The starting design was an 88-residue minibinder with four helices, modelled against a GFO/IDH/MocA-like oxidoreductase domain-containing protein from Actinokineospora.

Target: MAERGPWAGANARWLSGALLGGPYSTSRWRHGGGALADVGPHVVDLLDAALGAVVDVPVAHHAEPDLWNVVLAHDSGATSALTLSMRMPLRPTVTEVDVYGDGGRLVLSGRATRADQCYALLLDDFTGMVRAGRVRHALDAGRGLRVQRTLDRVGAALAAV

Starting design: SFYKEFYKKYDKGEIDDAEFKKYTKIALYKLQDSFNKLFKGDDSPSVKRVREKFDEAFKLLDKADDKKAPNFIHYMEKQPYYSNILSN

Here is the predicted structure of the unmutated complex.
């Protein structure tokens, strides 16, 4: 991913019907943040990794049905846009993430690696670092804090409308 | 929740090395739980190997110096979602 960068922009879509379930699923709809709260942190984390730290949220909009559109400005000068919903009855679920720039277009969504292999890679990396006495990692808690701050900015932008 | 509490304290610098190792172990348990749910009843060699890797990871973490716990709590939190979004 980074080897073909830097990237000028990215688009992310995560559209599912996960909140269209039985009567009890509506309680989350009434009091929760929907797709933004549930999926948003993971998409923002990916865009931060790909494009750099978010410095501004120019656009944030929420509409029915659980439809969130957000534009992020990154410290690299890049712009990203994300569209999320968990009340969209799509088959199959849409999970599309791509980046683009001078290196062309790279689709990040989709899978060649099985989930059990992904867990194995994490565990091998972790145990290797324990054995080596290494502590620092690119996906560390400092990154997690930065993602949380971005989500706070999105919330503030939504409230200002 | 566990991650919200962790990040609040981490941001304030209120977590010493022993406490950080404890949070890491809890995050590893949560990751193991997510794996066990996803692969419930799966006895394939690759899944069995991952179960063994979890056991090894816990043993190594328990023996590690408190100052040597890798900073993996974020990665452990996000792994289920990374495997869903990205092909790696």
């Amino acid at each position: 991913m980074a080897e073909r960068g830097p990237w000028a922009g990215a688009n992310a879509r995560w559209l599912s019907g996960a909140l269209l379930g039985g009567p009890y699923s509506t309680s989350r709809w009434r009091h929760g943040g929907g797709a933004l709260a549930d999926v948003g942190p993971h998409v923002v984390d990916l865009l931060d990794a790909a494009l750099g730290a978010v410095v501004d949220v120019p656009v944030a909009h929420h509409a029915e049905p659980d439809l969130w559109n957000v534009v992020l400005a990154h410290d690299s000068g890049a712009t990203s846009a994300l569209t999320l919903s968990m009340r969209m009855p799509l088959r199959p679920t849409v999970t599309e993430v791509d980046v683009y720039g001078d290196g062309g277009r790279l689709v990040l969504s989709g899978r060649a690696t099985r989930a059990d292999q992904c867990y194995a890679l994490l565990l091998d990396d972790f145990t290797g670092m324990v054995r080596a006495g290494r502590v620092r990692h690119a996906l560390d808690a400092g990154r997690g804090l930065r993602v949380q701050r971005t989500l706070d900015r999105v919330g503030a932008a939504l409230a200002a409308v | 929740s566990f991650y919200k509490e962790f990040y609040k304290k981490y941001d304030k610098g209120e977590i010493d090395d022993a406490e950080f190792k404890k949070y890491t172990k809890i995050a590893l348990y949560k990751l193991q739980d997510s794996f066990n749910k996803l692969f419930k009843g799966d006895d394939s060699p690759s899944v069995k190997r991952v179960r063994e890797k979890f056991d090894e990871a816990f043993k190594l973490l328990d023996k590690a110096d408190d100052k040597k716990a890798p900073n993996f709590i974020h990665y452990m939190e996000k792994q289920p979602y990374y495997s869903n979004i990205l092909s790696n």

Binder helices 2 and 3 lay along the target helix bearing Y119, L123 and F126, while helix 1 covered target A141 and L145. A loop and helix 4 ran past target V135 to L139, and the tail reached target W14. All structures here were computed, and every gain, loss or tie is an estimate rather than a measurement. Each variant mutated the binder and was compared with the incumbent, the best design so far.

In S34L/H74Y/Y81G, the original S34 had hydrogen-bonded to target Y119, H74 had bonded to target D45, and Y81 had rested on target H42. The variant scored level with the incumbent and was not kept. Y74 preserved the bond to D45, and binder Y82 picked up H42, possibly offsetting the faint contacts of L34 and G81.

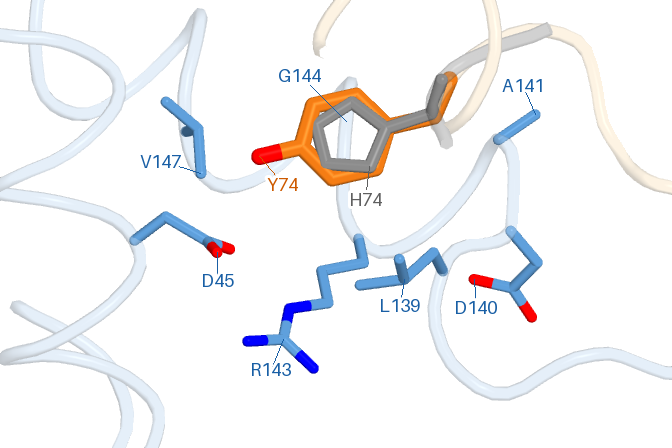
H74Y near target D45, L139 and R143, with the old side chain gray, the new one orange and target residues blue. These views use one predicted model apiece and draw its polar contacts as dashes; the text follows the consensus of the predictions, so the two can differ.

Y7F/I85P altered a tyrosine lying on target A141, G144 and L145, and an isoleucine against target W14. Predicted binding was worse. F7 kept the same partners, but P85 left W14 and only grazed target T95, so lost tail packing may have contributed.

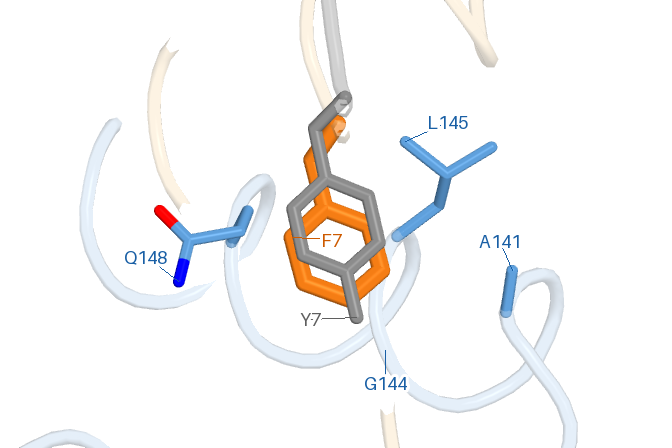
Y7F beside target A141, G144 and L145.

N84F/L86W replaced N84, which touched target W14, and L86, which skimmed target L108 and G110. Predicted binding was essentially unchanged, and the incumbent stayed. F84 found no stable partner and W86 only brushed L108, so the extra aromatic surface apparently went unused.

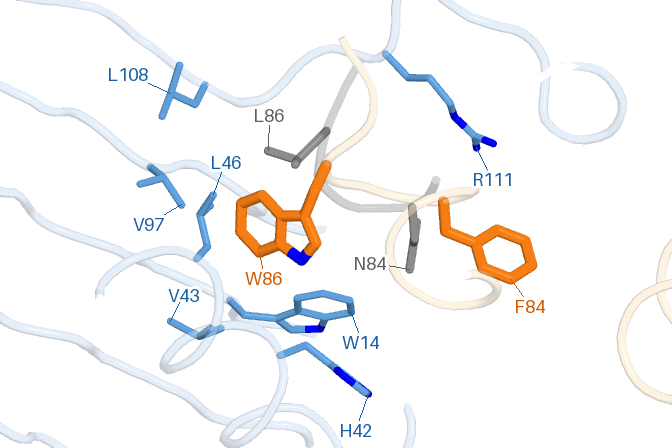
L86W and N84F with target W14, L46 and L108.

L61H/I85L changed residues packed against target F126 and W14, respectively. It scored below the incumbent. H61 still met F126, and L85 touched both W14 and T95. Polar histidine may suit the phenyl ring less well than leucine, though neither mutation was tested alone.

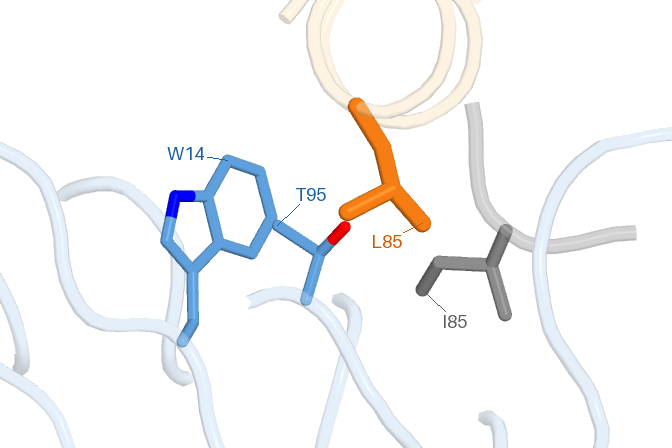
I85L near target W14 and T95, with the old binder superposed on the new pose.

Before Y75N/L86K/N88S, Y75 sat against target L122, H137 and L139, while L86 and N88 made little contact. The mutations were predicted to diminish binding. N75 retained only L139, without the former backbone hydrogen bond, and K86 and S88 hardly engaged. Asparagine probably left the ring's space underfilled.

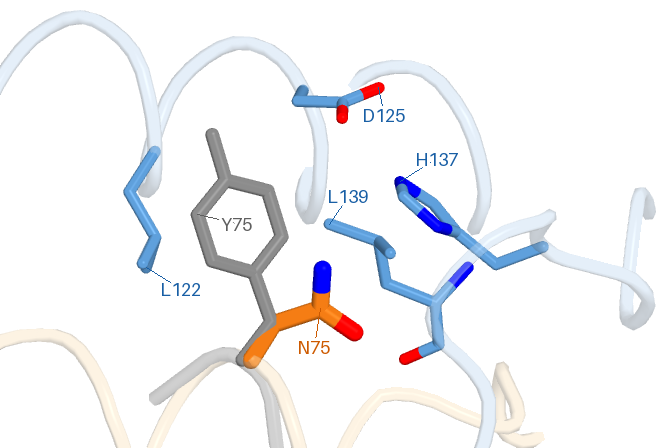
Y75N among target L122, H137 and L139.

D11W/H74N/N88I involved D11, salt-bridged to target R149, H74, bonded to target D45, and the free N88. This variant was predicted to bind worse. W11 kept target L145 but lost the bridge, N74 bonded to the backbone of target L139 instead of D45, and I88 stayed free. Either lost polar link could account for the drop.

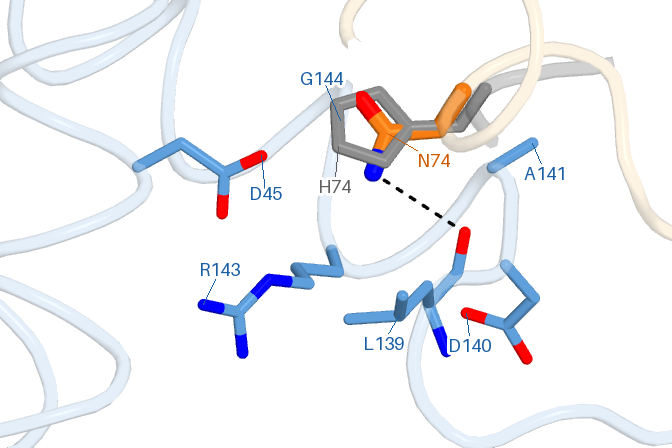
H74N near target D45, L139 and D140.

V50E/I85L changed V50, tucked against target D116 and A120, along with the isoleucine on target W14. It scored far below the incumbent, and no reliable bound arrangement emerged. L85 had been compatible with docking earlier, suggesting that the main trouble was a glutamate crowded beside acidic D116.

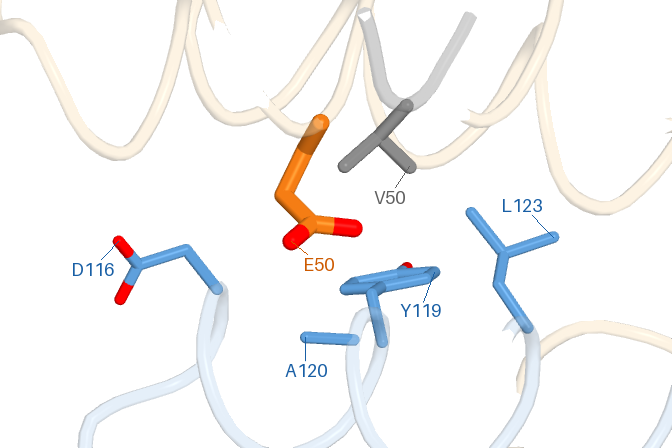
V50E with target D116, Y119, A120 and L123.

In Y7W/A69M, Y7 had covered target A141, G144 and L145, and A69 had grazed target V135. The pair was predicted to diminish binding. W7 kept those partners and M69 reached target F126, so the contacts did not explain the loss.

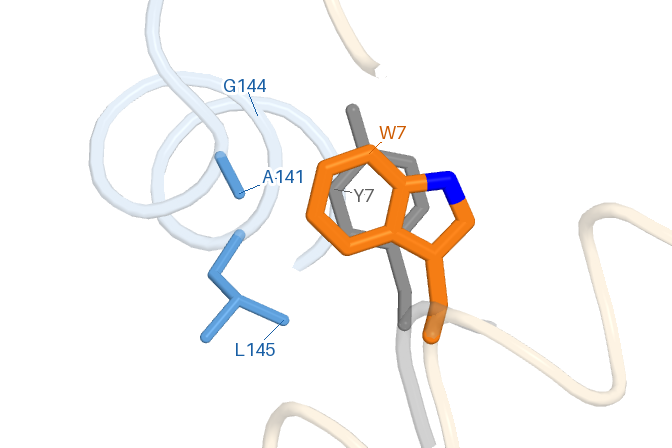
Y7W beside target A141, G144 and L145.

F6V/E56G replaced a ring on target A141 and a glutamate paired with target R131. Predicted binding was far worse, and the binder's placement became uncertain. Glycine cannot form the salt bridge and tends to destabilize helices, while valine offers less packing surface; either could have mattered.

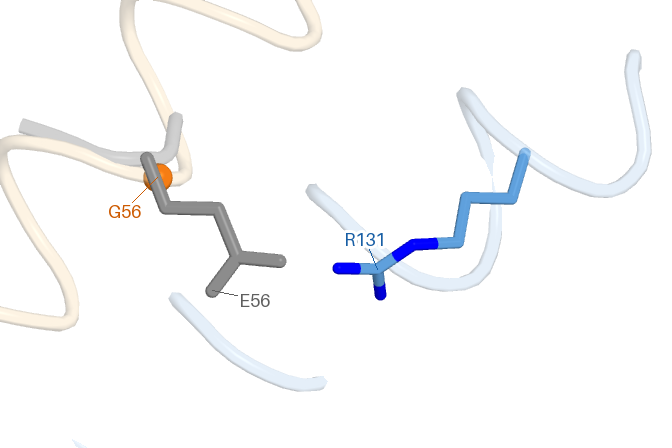
E56G and target R131, with the variant superposed on the earlier design's pose.

K68Y/A69S/K78L changed K68, on target G133, A69, just reaching target V135, and K78, hydrogen-bonded to target H42. The variant scored above the incumbent and replaced it. Y68 and S69 kept similar contacts, while L78 spread across target P41, H42 and D45. Broader packing there was a plausible cause, though all three mutations went forward together.

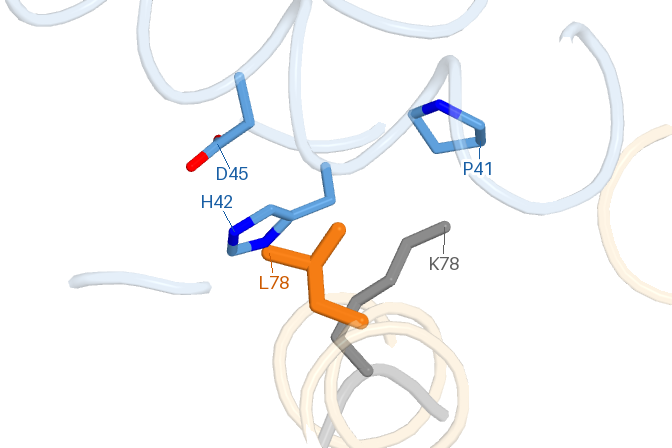
K78L against target P41, H42 and D45.

N71D/Y81G came next. N71 had hydrogen-bonded to the backbones of target V135 and A141, and Y81 now rested on target D38. The pair was predicted to boost binding and became the incumbent. D71 kept both bonds despite the nearby negative charge of target D140. G81 had no lasting contact, and binder I85 gained target T95. Aspartate may accept the A141 backbone bond more strongly, or glycine may relax the tail; the effects were not separated.

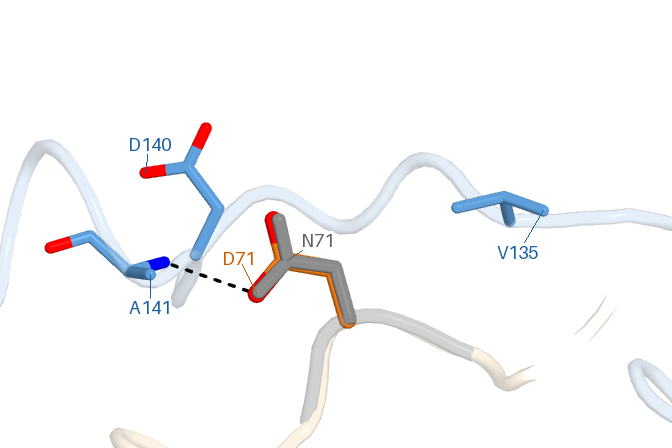
N71D with target V135, D140 and A141.

M76F/E77Q altered M76, on target F126, and E77, at the edge of target P41. It scored about the same and was set aside. F76 added target L122 and Q77 settled on P41, but binder F72 lost L122 and binder K4 lost its bridge to target D152. Gains and losses may have cancelled.

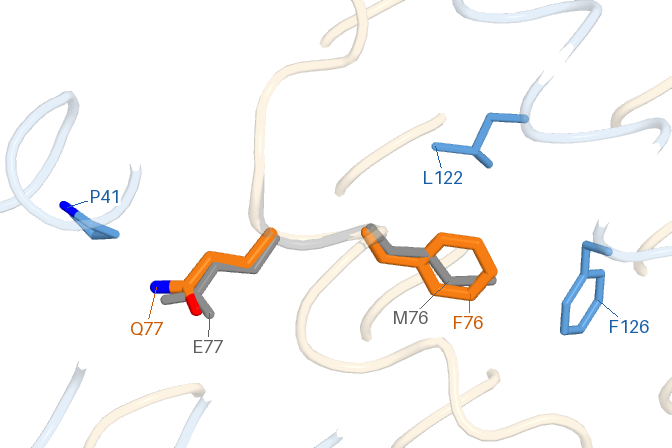
M76F and E77Q near target P41, L122 and F126.

For S34L/S87N, S34 by then only brushed target Y119, while S87 hydrogen-bonded to target R111. The variant was predicted to bind worse. L34 remained marginal and N87 lost hold of R111. Since S34L had appeared in a neutral variant, the lost bond seemed the likelier cause.

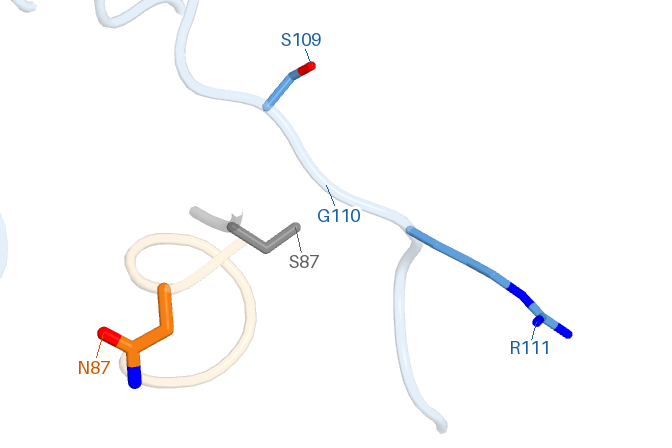
S87N beside target S109, G110 and R111.

L61I/L78Y/L86F replaced leucines lying, in order, on target F126, the target's P41/H42/D45 patch and target L46. Its score fell below the incumbent's. I61 and F86 kept their partners, while Y78 gave up D45 and bonded to target Q148. Poorer shape fit was possible, but no single culprit stood out.

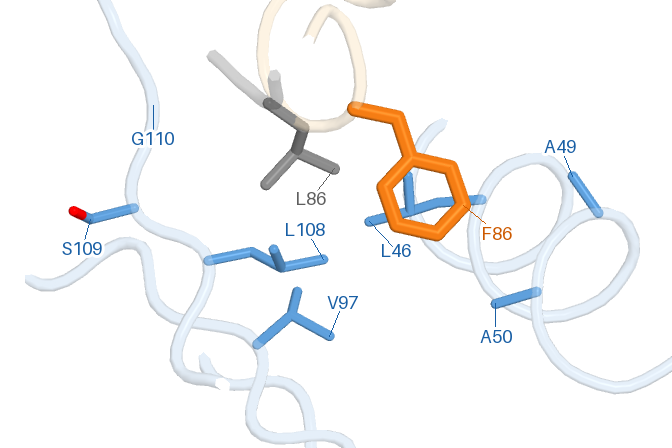
L86F near target L46, V97 and L108.

Y10W/L61F changed residues resting on target A141 and F126, respectively. It was predicted to diminish binding sharply. F61 still touched F126, but W10 lost steady contact, binder F6 left A141, and binder D11 lost target R149. The larger rings may have shifted helix 1 off its site.

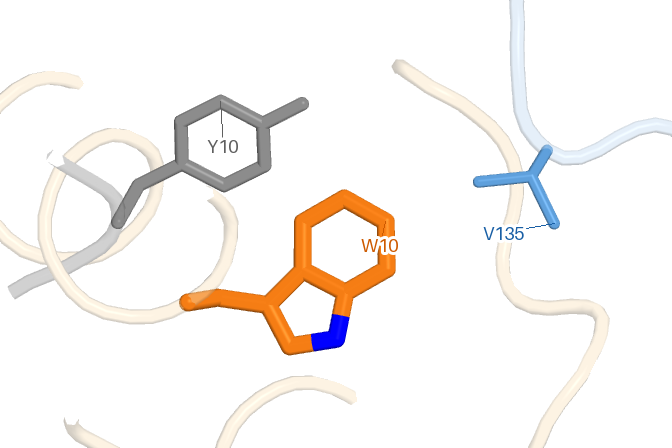
Y10W and target V135, with the old binder superposed on the new pose.

In L28Y/N84D, L28 had grazed target L123 and F126, and N84 had skimmed the target loop around R111. The variant scored below the incumbent. Y28 packed on L123 and F126, but binder M76 lost F126, and D84 only brushed target T113. The tyrosine may have displaced existing packing instead of adding to it.

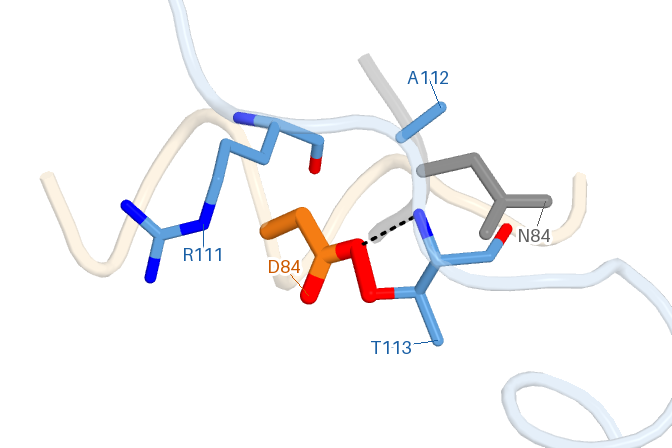
N84D near target R111, A112 and T113, with the old binder superposed on the new pose.

Y7F/Y10N altered two tyrosines on target A141, with Y7 also spanning target G144, L145 and Q148. Predicted binding was much worse. F7 lost Q148 and N10 scarcely reached A141. Together with the earlier variants, this suggested that tyrosine's size and hydroxyl suited these positions.

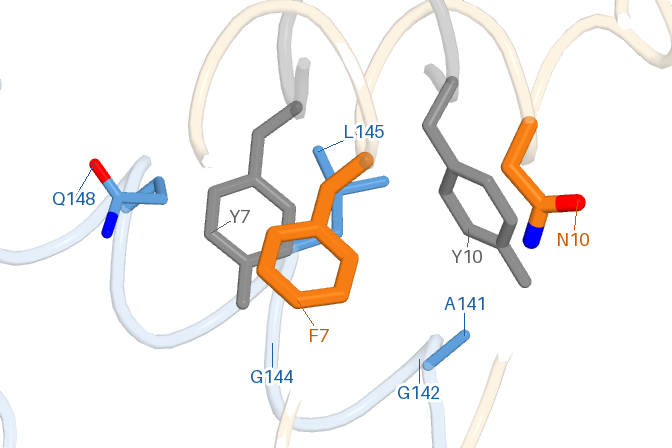
Y7F and Y10N against target A141, G144, L145 and Q148.

D71N/Y75F changed D71, bonded to the backbones of target V135 and A141, and Y75, on target L122, H137 and L139. It scored far below the incumbent. N71 lacked the A141 bond, F75 kept only L122, and helix 1 shed contacts. Earlier designs had held that bond with N71, so the missing tyrosine hydroxyl may have shared responsibility.

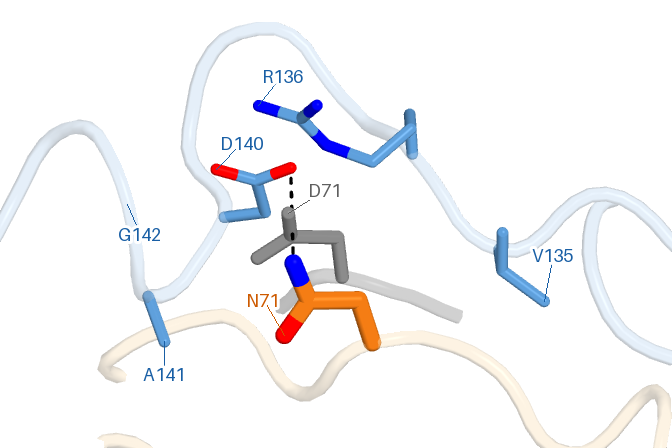
D71N with target V135, D140 and A141.

The best design overall carried K68Y/A69S/N71D/K78L/Y81G. It was predicted to bind better than the start, with a confidently modelled interface.

Final design: SFYKEFYKKYDKGEIDDAEFKKYTKIALYKLQDSFNKLFKGDDSPSVKRVREKFDEAFKLLDKADDKYSPDFIHYMELQPGYSNILSN

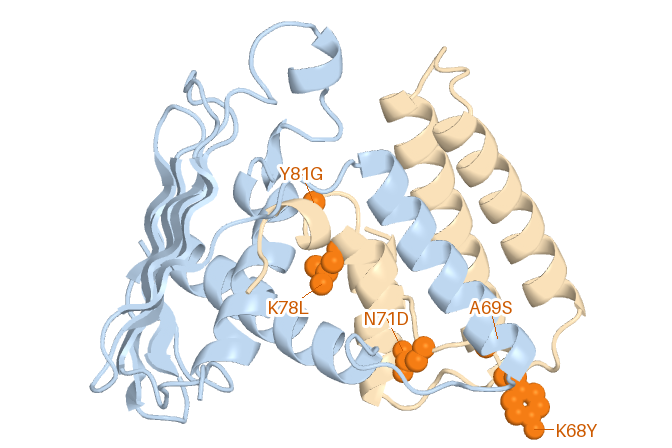
The final complex, with the target pale blue, the binder pale orange and side chains differing from the start as orange spheres.

For this target, the predictions favored nonpolar cover over its Y119, L122, L123 and F126, supplied by binder L31, F35, F54, L61 and F72, with a compact V50 beside target D116. They favored binder Y7 and Y10 on the target's A141 helix, Y75 against its H137 and L139, L78 on its P41 and H42, and I85 on its W14. Around these, the preferred design had acidic binder residues at 11 and 56 facing target R149 and R131, D71 bonded to the target backbone, a ring at 74 able to bond with target D45, and S87 at target R111.

The predictions argued against an acid at binder position 50, removing those salt bridges, or substituting Y7, Y10, L61, Y75 or I85, even conservatively. Larger aromatic side chains at 28, 76, 84 and 86 brought no predicted gain. Because every variant combined mutations, these preferences for individual positions remained inferences.